# Designing a minibinder against the toxin YafQ

The target is the bacterial mRNA interferase toxin YafQ.

Target sequence: MRTIEYSTRFKKDYKRESKGQYRKTLDADLEAVLSLLLSDTPLPTKYKDHILIGNWGNYRECHIKPDLLLIYQLPDENTLSLARLGSHSELFS

Starting binder: DEEEAQRRYKALLRRAIELVENDAGPAAYQRGPRSGKSFVDSLDDDDDDANVDRRLAEILFRILAKDGPANLSDKGKRVFADQFKKFLAEAEQ

Structure prediction before any mutation:
């Protein structure tokens, strides 16, 4: 089981998404994926979980909806670090 | 009502700490009545970062309550308790 951390940027992303098109399901979606990540359970294929490269070289990305992405990091065996939350265009444009 | 939201938040954190430290089973996590409105309902009127923290802590409590401490090692129980204690210390400042 891991501790969770989240950055100021993640909090801003979360606040934005809480008012957006996914606001009604966001917390349930986060509960589901965080339950798996905190327990080191492999994410099911639907999340399309994968490593990122380049400037994001130590981060992973998963799809909590088809166009709602969670960028996170596992910096050690005891930590889950949430970095970003948003659509592909919001996070990568 | 910010004072009520903060009071409910501290109550949630104290309950999470007690349940983990007393090695409560999943039924004990489900036994209590609803403790009040979810912090999801308050976010429409509130843009501050404190409400984001409260929603994320509520998500973490729901994760703990769903699986229960029975699936945690002694280290994992300590990790969850320390996480909620840190949140509580910040909330009491």
């Amino acid at each position: 089981m891991r501790t969770i951390e989240y950055s100021t940027r993640f909090k801003k992303d979360y606040k934005r998404e809480s008012k957006g098109q996914y606001r009604k399901t966001l917390d349930a979606d986060l509960e589901a994926v965080l339950s798996l990540l905190l327990s080191d359970t492999p994410l099911p294929t639907k999340y399309k979980d994968h490593i990122l490269i380049g400037n994001w070289g130590n981060y992973r990305e998963c799809h909590i909806k088809p166009d709602l992405l969670l960028i996170y990091q596992l910096p050690d065996e005891n930590t889950l670090s949430l970095a970003r939350l948003g659509s592909h265009s919001e996070l990568f444009s | 009502d910010e004072e009520e939201a903060q009071r409910r938040y501290k109550a949630l954190l104290r309950r999470a700490i007690e349940l983990v430290e007393n090695d409560a089973g999943p039924a004990a996590y489900q036994r209590g009545p609803r403790s009040g409105k979810s912090f999801v309902d308050s976010l429409d009127d509130d843009d501050d970062d404190a409400n984001v923290d409260r929603r994320l802590a509520e998500i973490l409590f729901r994760i703990l309550a769903k699986d229960g401490p029975a699936n945690l090692s002694d280290k994992g129980k300590r990790v969850f308790a320390d996480q909620f204690k840190k949140f509580l210390a910040e909330a009491e400042q």

All structures and binding outcomes here are a model's predictions, computed rather than measured.

1. What happens if the binder's proline 33 changes to alanine, leucine 60 to glutamine and valine 79 to alanine? The mutant comes out behind the starting design in the prediction. On helix 3, Gln60 still meets target Ile4, but a polar amide is probably a poorer partner for that hydrocarbon. On helix 4, Ala79 hardly reaches target Thr3, which valine rested against. Loop position 33 makes no lasting contact either way.

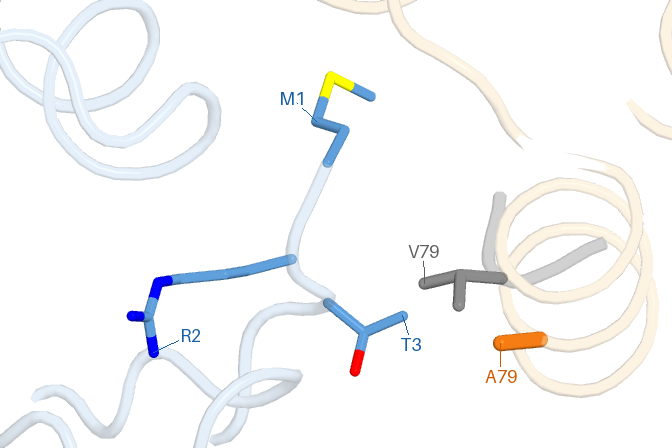
Valine 79 to alanine beside target Met1, Arg2 and Thr3, with the old side chain gray, the new one orange and target residues blue. Here and below, any dashes link polar atoms that lie close in one sampled model; the text follows the consensus of the predictions, so the two can differ.

2. How about glutamine 30 to glutamate with arginine 55 to glycine? This pair is inferior by the score, so the starting design remains the current lead. Arg55, on helix 3, hydrogen-bonds to target Tyr14 and Ser18 and forms a salt bridge with target Asp27. Glycine loses those bonds, the likely cause, since position 30 lies outside the interface.

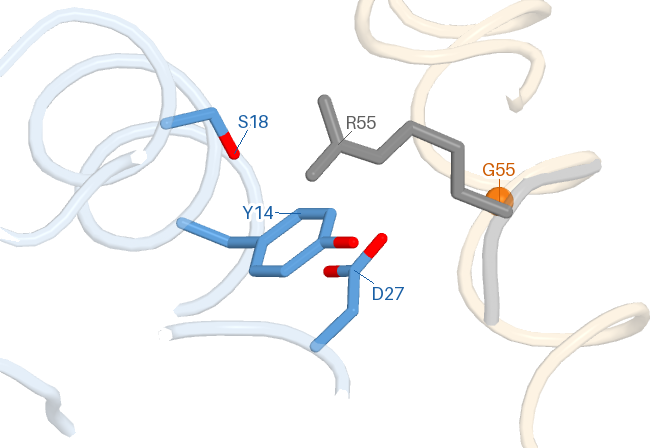
Arginine 55 to glycine near target Tyr14, Ser18 and Asp27.

3. What comes of lysine 75 to aspartate and aspartate 82 to leucine? The mutant is superior by the score and becomes the current lead. Position 75 gives up its hydrogen bond to target Asn78, while Leu82 grazes target Thr3 and the binder's Gln83 settles against it. Helix 4 may sit better along this strand, though neither mutation can be credited alone.

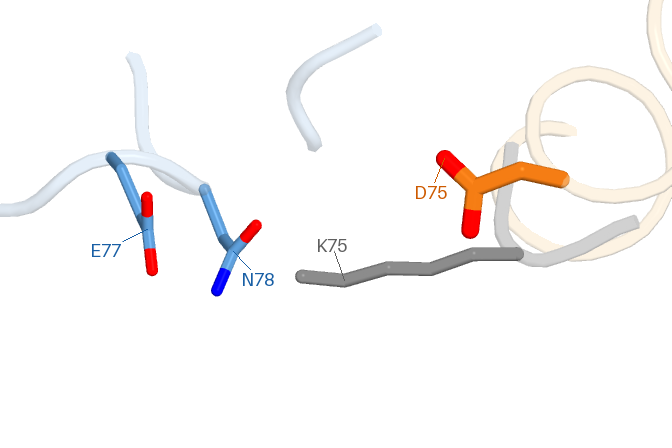
Lysine 75 to aspartate near target Glu77 and Asn78.

4. How does arginine 55 to glycine fare with valine 79 to alanine? It falls far behind the current lead in the prediction. Glycine again removes the bonds to target Tyr14 and Asp27. Where valine lay against target Met1, Arg2 and Thr3, alanine only brushes the threonine, so separate patches lose contact together.

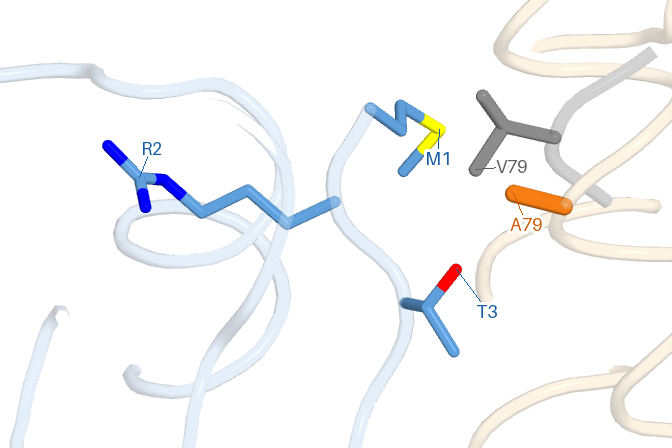
Valine 79 to alanine near target Met1, Arg2 and Thr3.

5. What if asparagine 71 to glycine accompanies valine 79 to alanine? The prediction is about level, and the current lead stays. Loop position 71 does not engage the target. Ala79 keeps only target Met1, but the binder's Asp75 now hydrogen-bonds to that residue's backbone and its Leu60 meets target Ile4, perhaps compensating. This points to the missing arginine as the main problem in mutant 4.

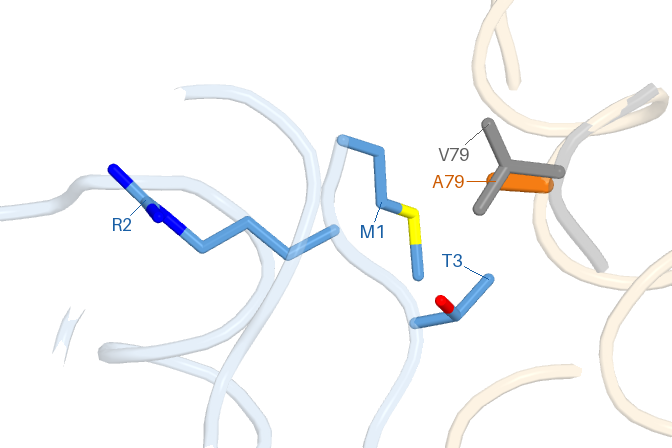
Valine 79 to alanine beside target Met1, Arg2 and Thr3.

6. What do aspartate 53 to proline and isoleucine 63 to tyrosine do? Together they are far inferior by the score. Proline loses aspartate's hydrogen bond to target Tyr6 and salt bridge with target Lys11, and may distort helix 3. The bulkier Tyr63 still touches target Ser35 but loses isoleucine's hydrophobic contact with target Leu34.

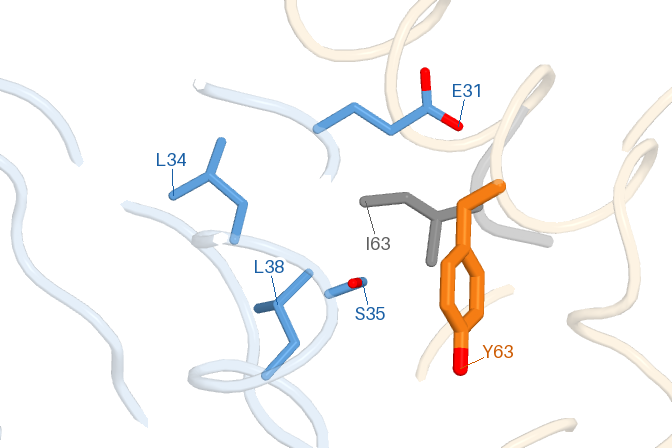
Isoleucine 63 to tyrosine among target Glu31, Leu34, Ser35 and Leu38.

7. And alanine 50 to aspartate with valine 79 to tyrosine? The prediction puts this mutant behind. Asp50 gains a contact from helix 3 to target Lys15, while Tyr79 keeps target Thr3 but trades target Met1 and Arg2 for Asn78. The ring may be too large to sit where valine did.

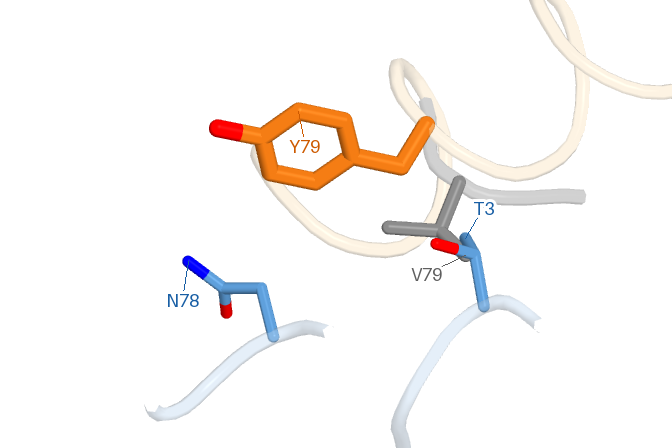
Valine 79 to tyrosine near target Thr3 and Asn78, with the old binder laid onto the new pose.

8. What follows from aspartate 47 to glutamate and glutamine 83 to proline? The mutant comes out far behind in the prediction. Gln83 hydrogen-bonds to the backbone of target Ile4; proline loses that bond and probably strains helix 4. Loop position 47 makes only glancing contact before and after, so it is the less likely cause.

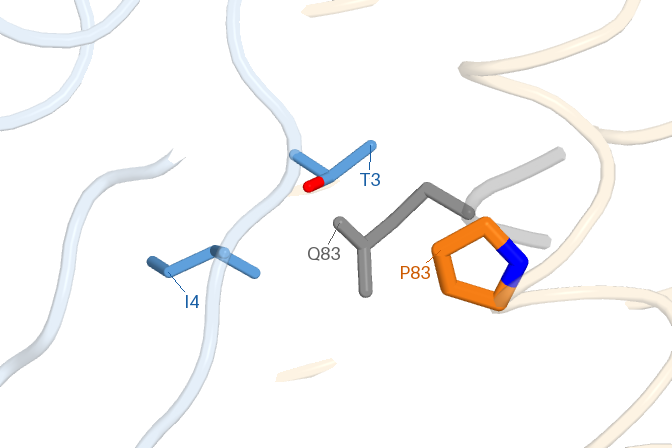
Glutamine 83 to proline beside target Thr3 and Ile4.

9. How do aspartate 53 to tyrosine, arginine 55 to threonine and phenylalanine 87 to isoleucine combine? By the score, the result is far inferior. The model cannot place this binder reliably, so its new contacts are unknown. The replaced residues supplied salt bridges to target Lys11 and Asp27 and a ring against target Tyr6.

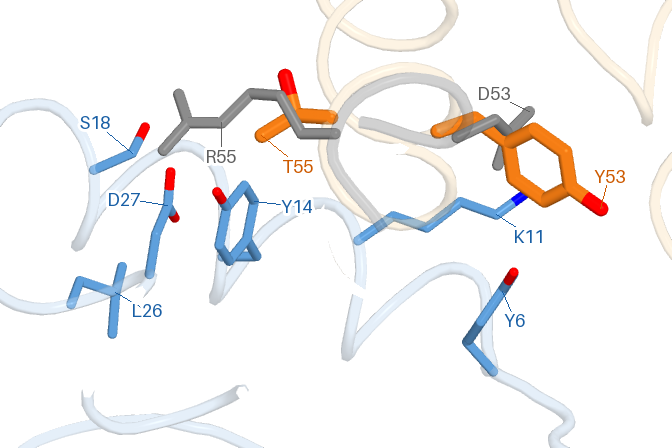
Arginine 55 to threonine and aspartate 53 to tyrosine near target Tyr6, Lys11, Tyr14 and Asp27.

10. What about alanine 5 to threonine, proline 69 to glutamate and valine 79 to alanine? This mutant comes out ahead in the prediction, and all three mutations pass into the current lead. As in mutant 5, Ala79 retains only target Met1, Asp75 bonds to that residue's backbone and Leu60 meets target Ile4. Positions 5 and 69 have no steady target partner, so the contacts do not explain why this combination does better.

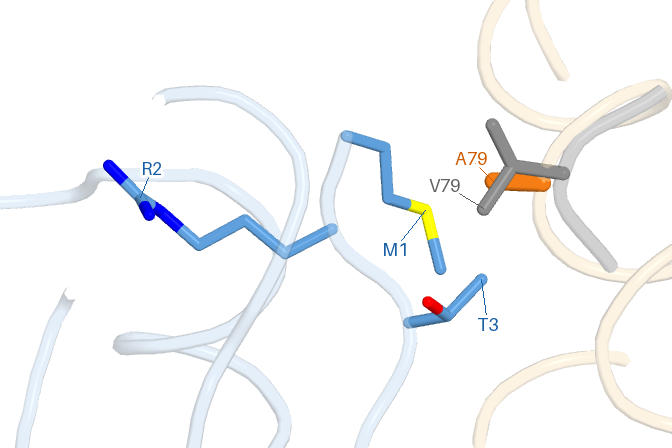
Valine 79 to alanine next to target Met1, Arg2 and Thr3.

11. Where does glutamine 30 to glutamate with leucine 60 to glutamine land? Far behind the current lead in the prediction. Position 30 stays clear of the interface. Gln60 remains against target Ile4 and adds a hydrogen bond to target Tyr6, but the binder's Asp75 and Ala79 lose target Met1. An extra hydrogen bond need not repay the cost of burying a polar group.

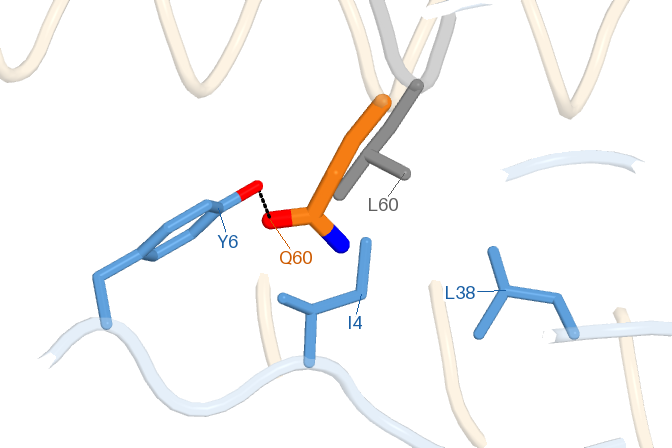
Leucine 60 to glutamine among target Ile4, Tyr6 and Leu38.

12. What of glycine 32 to leucine, leucine 60 to glutamine and glutamate 90 to threonine? The trio is far inferior by the score. Leu32 finds no partner, and Thr90 only skims target Lys11. Gln60 still touches target Ile4, but the binder's Asp53 and Asp75 lose their hydrogen bonds to target Tyr6 and Met1, suggesting a wider disturbance.

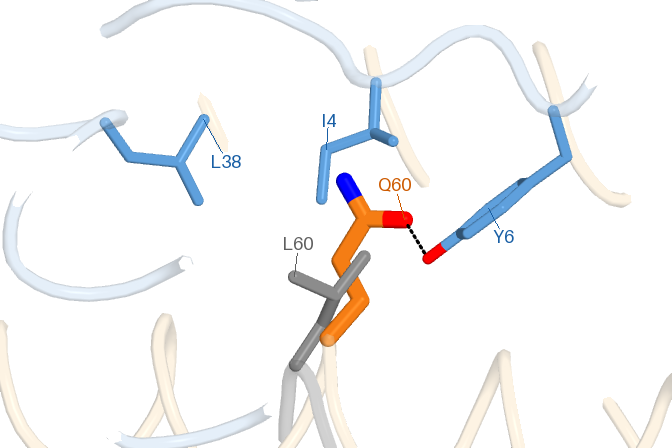
Leucine 60 to glutamine near target Ile4, Tyr6 and Leu38.

13. What happens with arginine 55 to glycine, glycine 68 to isoleucine and lysine 86 to glutamine? The prediction leaves this mutant far behind. Arginine's bonds to target Tyr14 and Asp27 vanish and the binder shifts, bringing helix 1 against target Met1 and Ile4. Positions 68 and 86 have no steady contacts, which suggests that Arg55 helps hold the orientation.

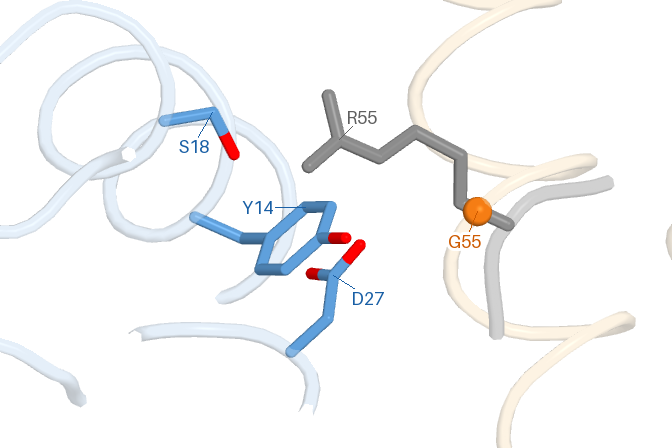
Arginine 55 to glycine beside target Tyr14, Ser18 and Asp27.

14. How about aspartate 47 to glutamate, glycine 76 to leucine and glutamine 83 to valine? This set is far inferior by the score. Glu47 touches target Lys19 without aspartate's salt bridge, and Leu76 gains packing against target Met1 and Arg2. Val83 has no amide to reach the backbone of target Ile4, a loss shared with mutant 8 and a plausible cause.

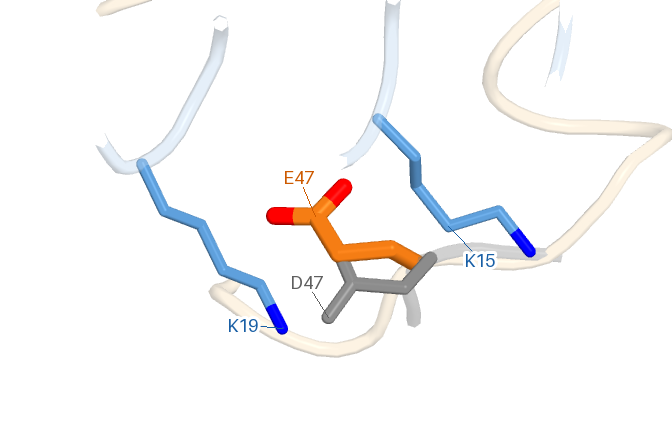
Aspartate 47 to glutamate near target Lys15 and Lys19.

15. What does leucine 60 to glutamine do alongside lysine 86 to glutamine? It comes out far behind in the prediction. Gln60 keeps target Ile4 and hydrogen-bonds to target Tyr6, while the binder's Asp53 loses its own bond to that tyrosine. With position 86 making no lasting contact, suspicion falls on the loss of leucine.

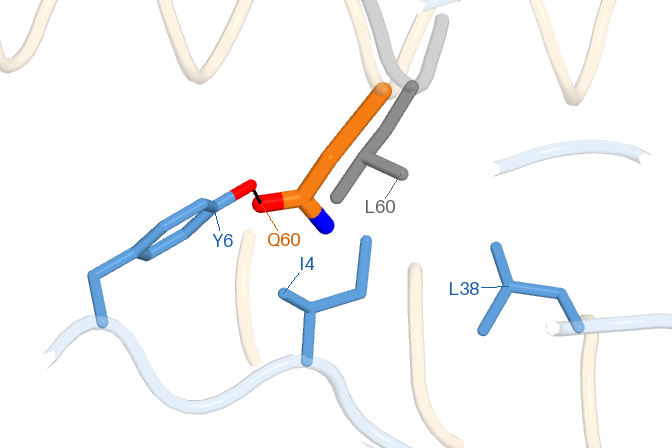
Leucine 60 to glutamine beside target Ile4, Tyr6 and Leu38.

16. How do aspartate 47 to glutamine, leucine 56 to valine and isoleucine 59 to tyrosine fare? They are far inferior by the score, and no dependable placement emerges. In the current lead, Asp47 pairs with target Lys19, Leu56 lies against target Tyr6, and Ile59 fits beside target Asp27 and Glu31. Lost charge, shorter reach and added bulk could each contribute.

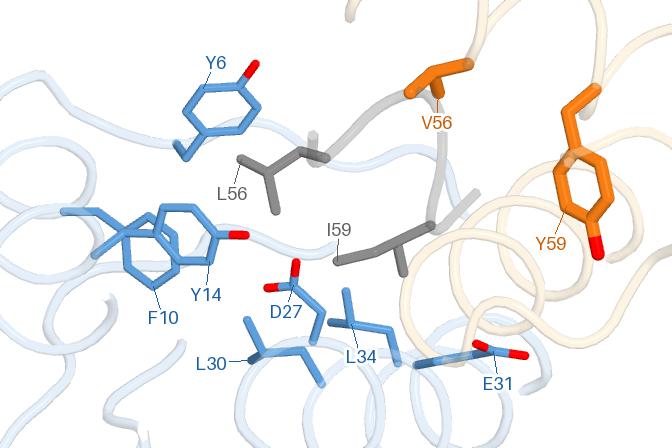
Isoleucine 59 to tyrosine and leucine 56 to valine near target Tyr6, Phe10, Asp27 and Glu31, with the mutant laid onto the earlier pose.

17. And glutamate 21 to arginine with leucine 60 to glutamine? In the prediction, this pair ends up far behind. Position 21, on helix 1, stays off the target. Gln60 still meets target Ile4, but the binder moves and its Asp75, Ala79 and Phe80 all leave target Met1, hinting that leucine helps seat helix 4.

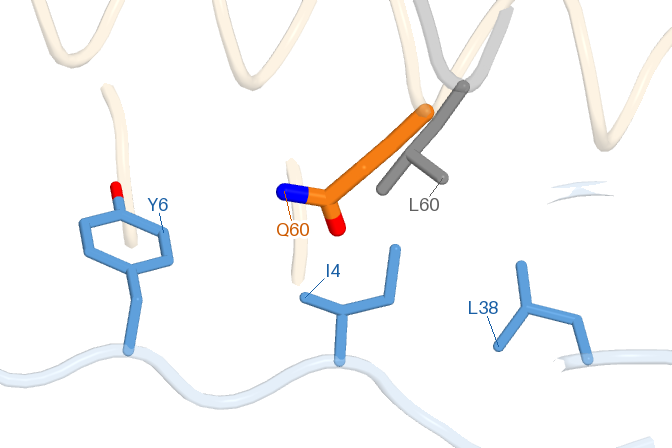
Leucine 60 to glutamine next to target Ile4, Tyr6 and Leu38.

18. What results from alanine 24 to aspartate, valine 40 to alanine and leucine 56 to alanine? The mutant is far inferior by the score, with a placement too uncertain to read. Ala24 had no target partner, whereas Val40 reached from a loop to target Asp27 and Leu56 met target Tyr6. Trimming both probably removes useful packing.

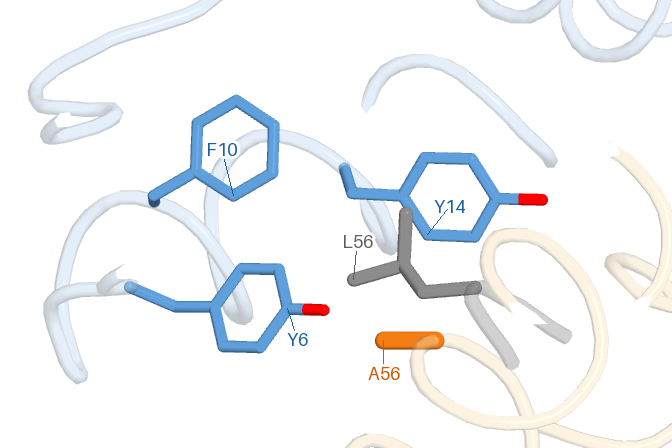
Leucine 56 to alanine near target Tyr6, Phe10 and Tyr14.

19. What if lysine 10 to isoleucine joins leucine 60 to glutamine? The prediction puts it far behind the current lead. Position 10 remains outside the interface. Gln60 adds a bond to target Tyr6, but helix 4 loses contacts with target Met1 and Ile4. Every mutant carrying Gln60 trails despite differing companions, which suggests that this site prefers a hydrophobic residue.

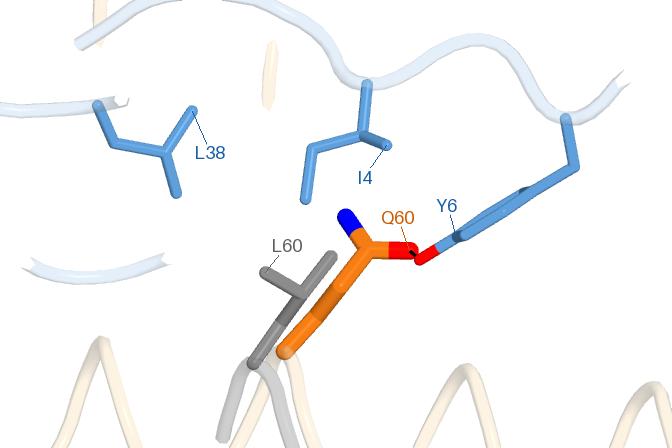
Leucine 60 to glutamine with target Ile4, Tyr6 and Leu38.

The best design is mutant 10, far ahead of the start in the prediction and with a confidently modelled interface. It carries alanine 5 to threonine, proline 69 to glutamate, lysine 75 to aspartate, valine 79 to alanine and aspartate 82 to leucine.

Final binder: DEEETQRRYKALLRRAIELVENDAGPAAYQRGPRSGKSFVDSLDDDDDDANVDRRLAEILFRILAKDGEANLSDDGKRAFALQFKKFLAEAEQ

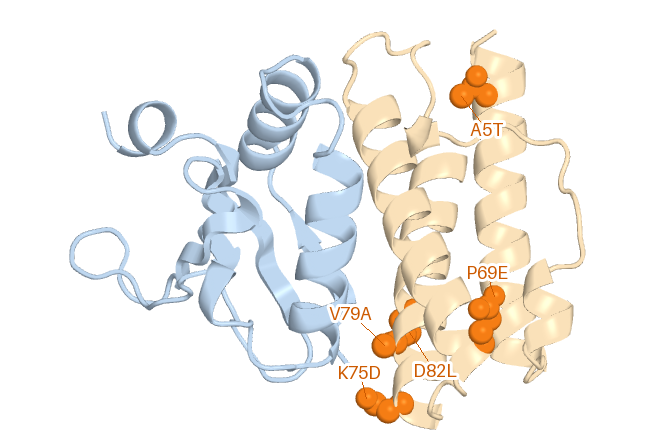
The final complex, with the target pale blue, the binder pale orange and side chains that differ from the start as orange spheres.

Against YafQ, the predictions favor a binder whose helix 3 combines matched charges with hydrophobic packing. Arg55 pairs with target Asp27 and bonds to target Tyr14, while Asp53 pairs with target Lys11 and bonds to target Tyr6. Aliphatic side chains at 56, 59, 60 and 63 cover target Ile4, Tyr6 and the helix from Asp27 to Ser35. On helix 4, they favor Gln83 and Asp75 bonding to the backbone of target Ile4 and Met1, respectively, with a small residue at 79.

Because mutations always came in groups, single-position lessons are inferences. The best supported are to avoid glutamine at 60 and the loss of Arg55 or Gln83. The predictions also weigh against proline at 53 or 83, smaller residues at 56, and tyrosine at 59, 63 or 79.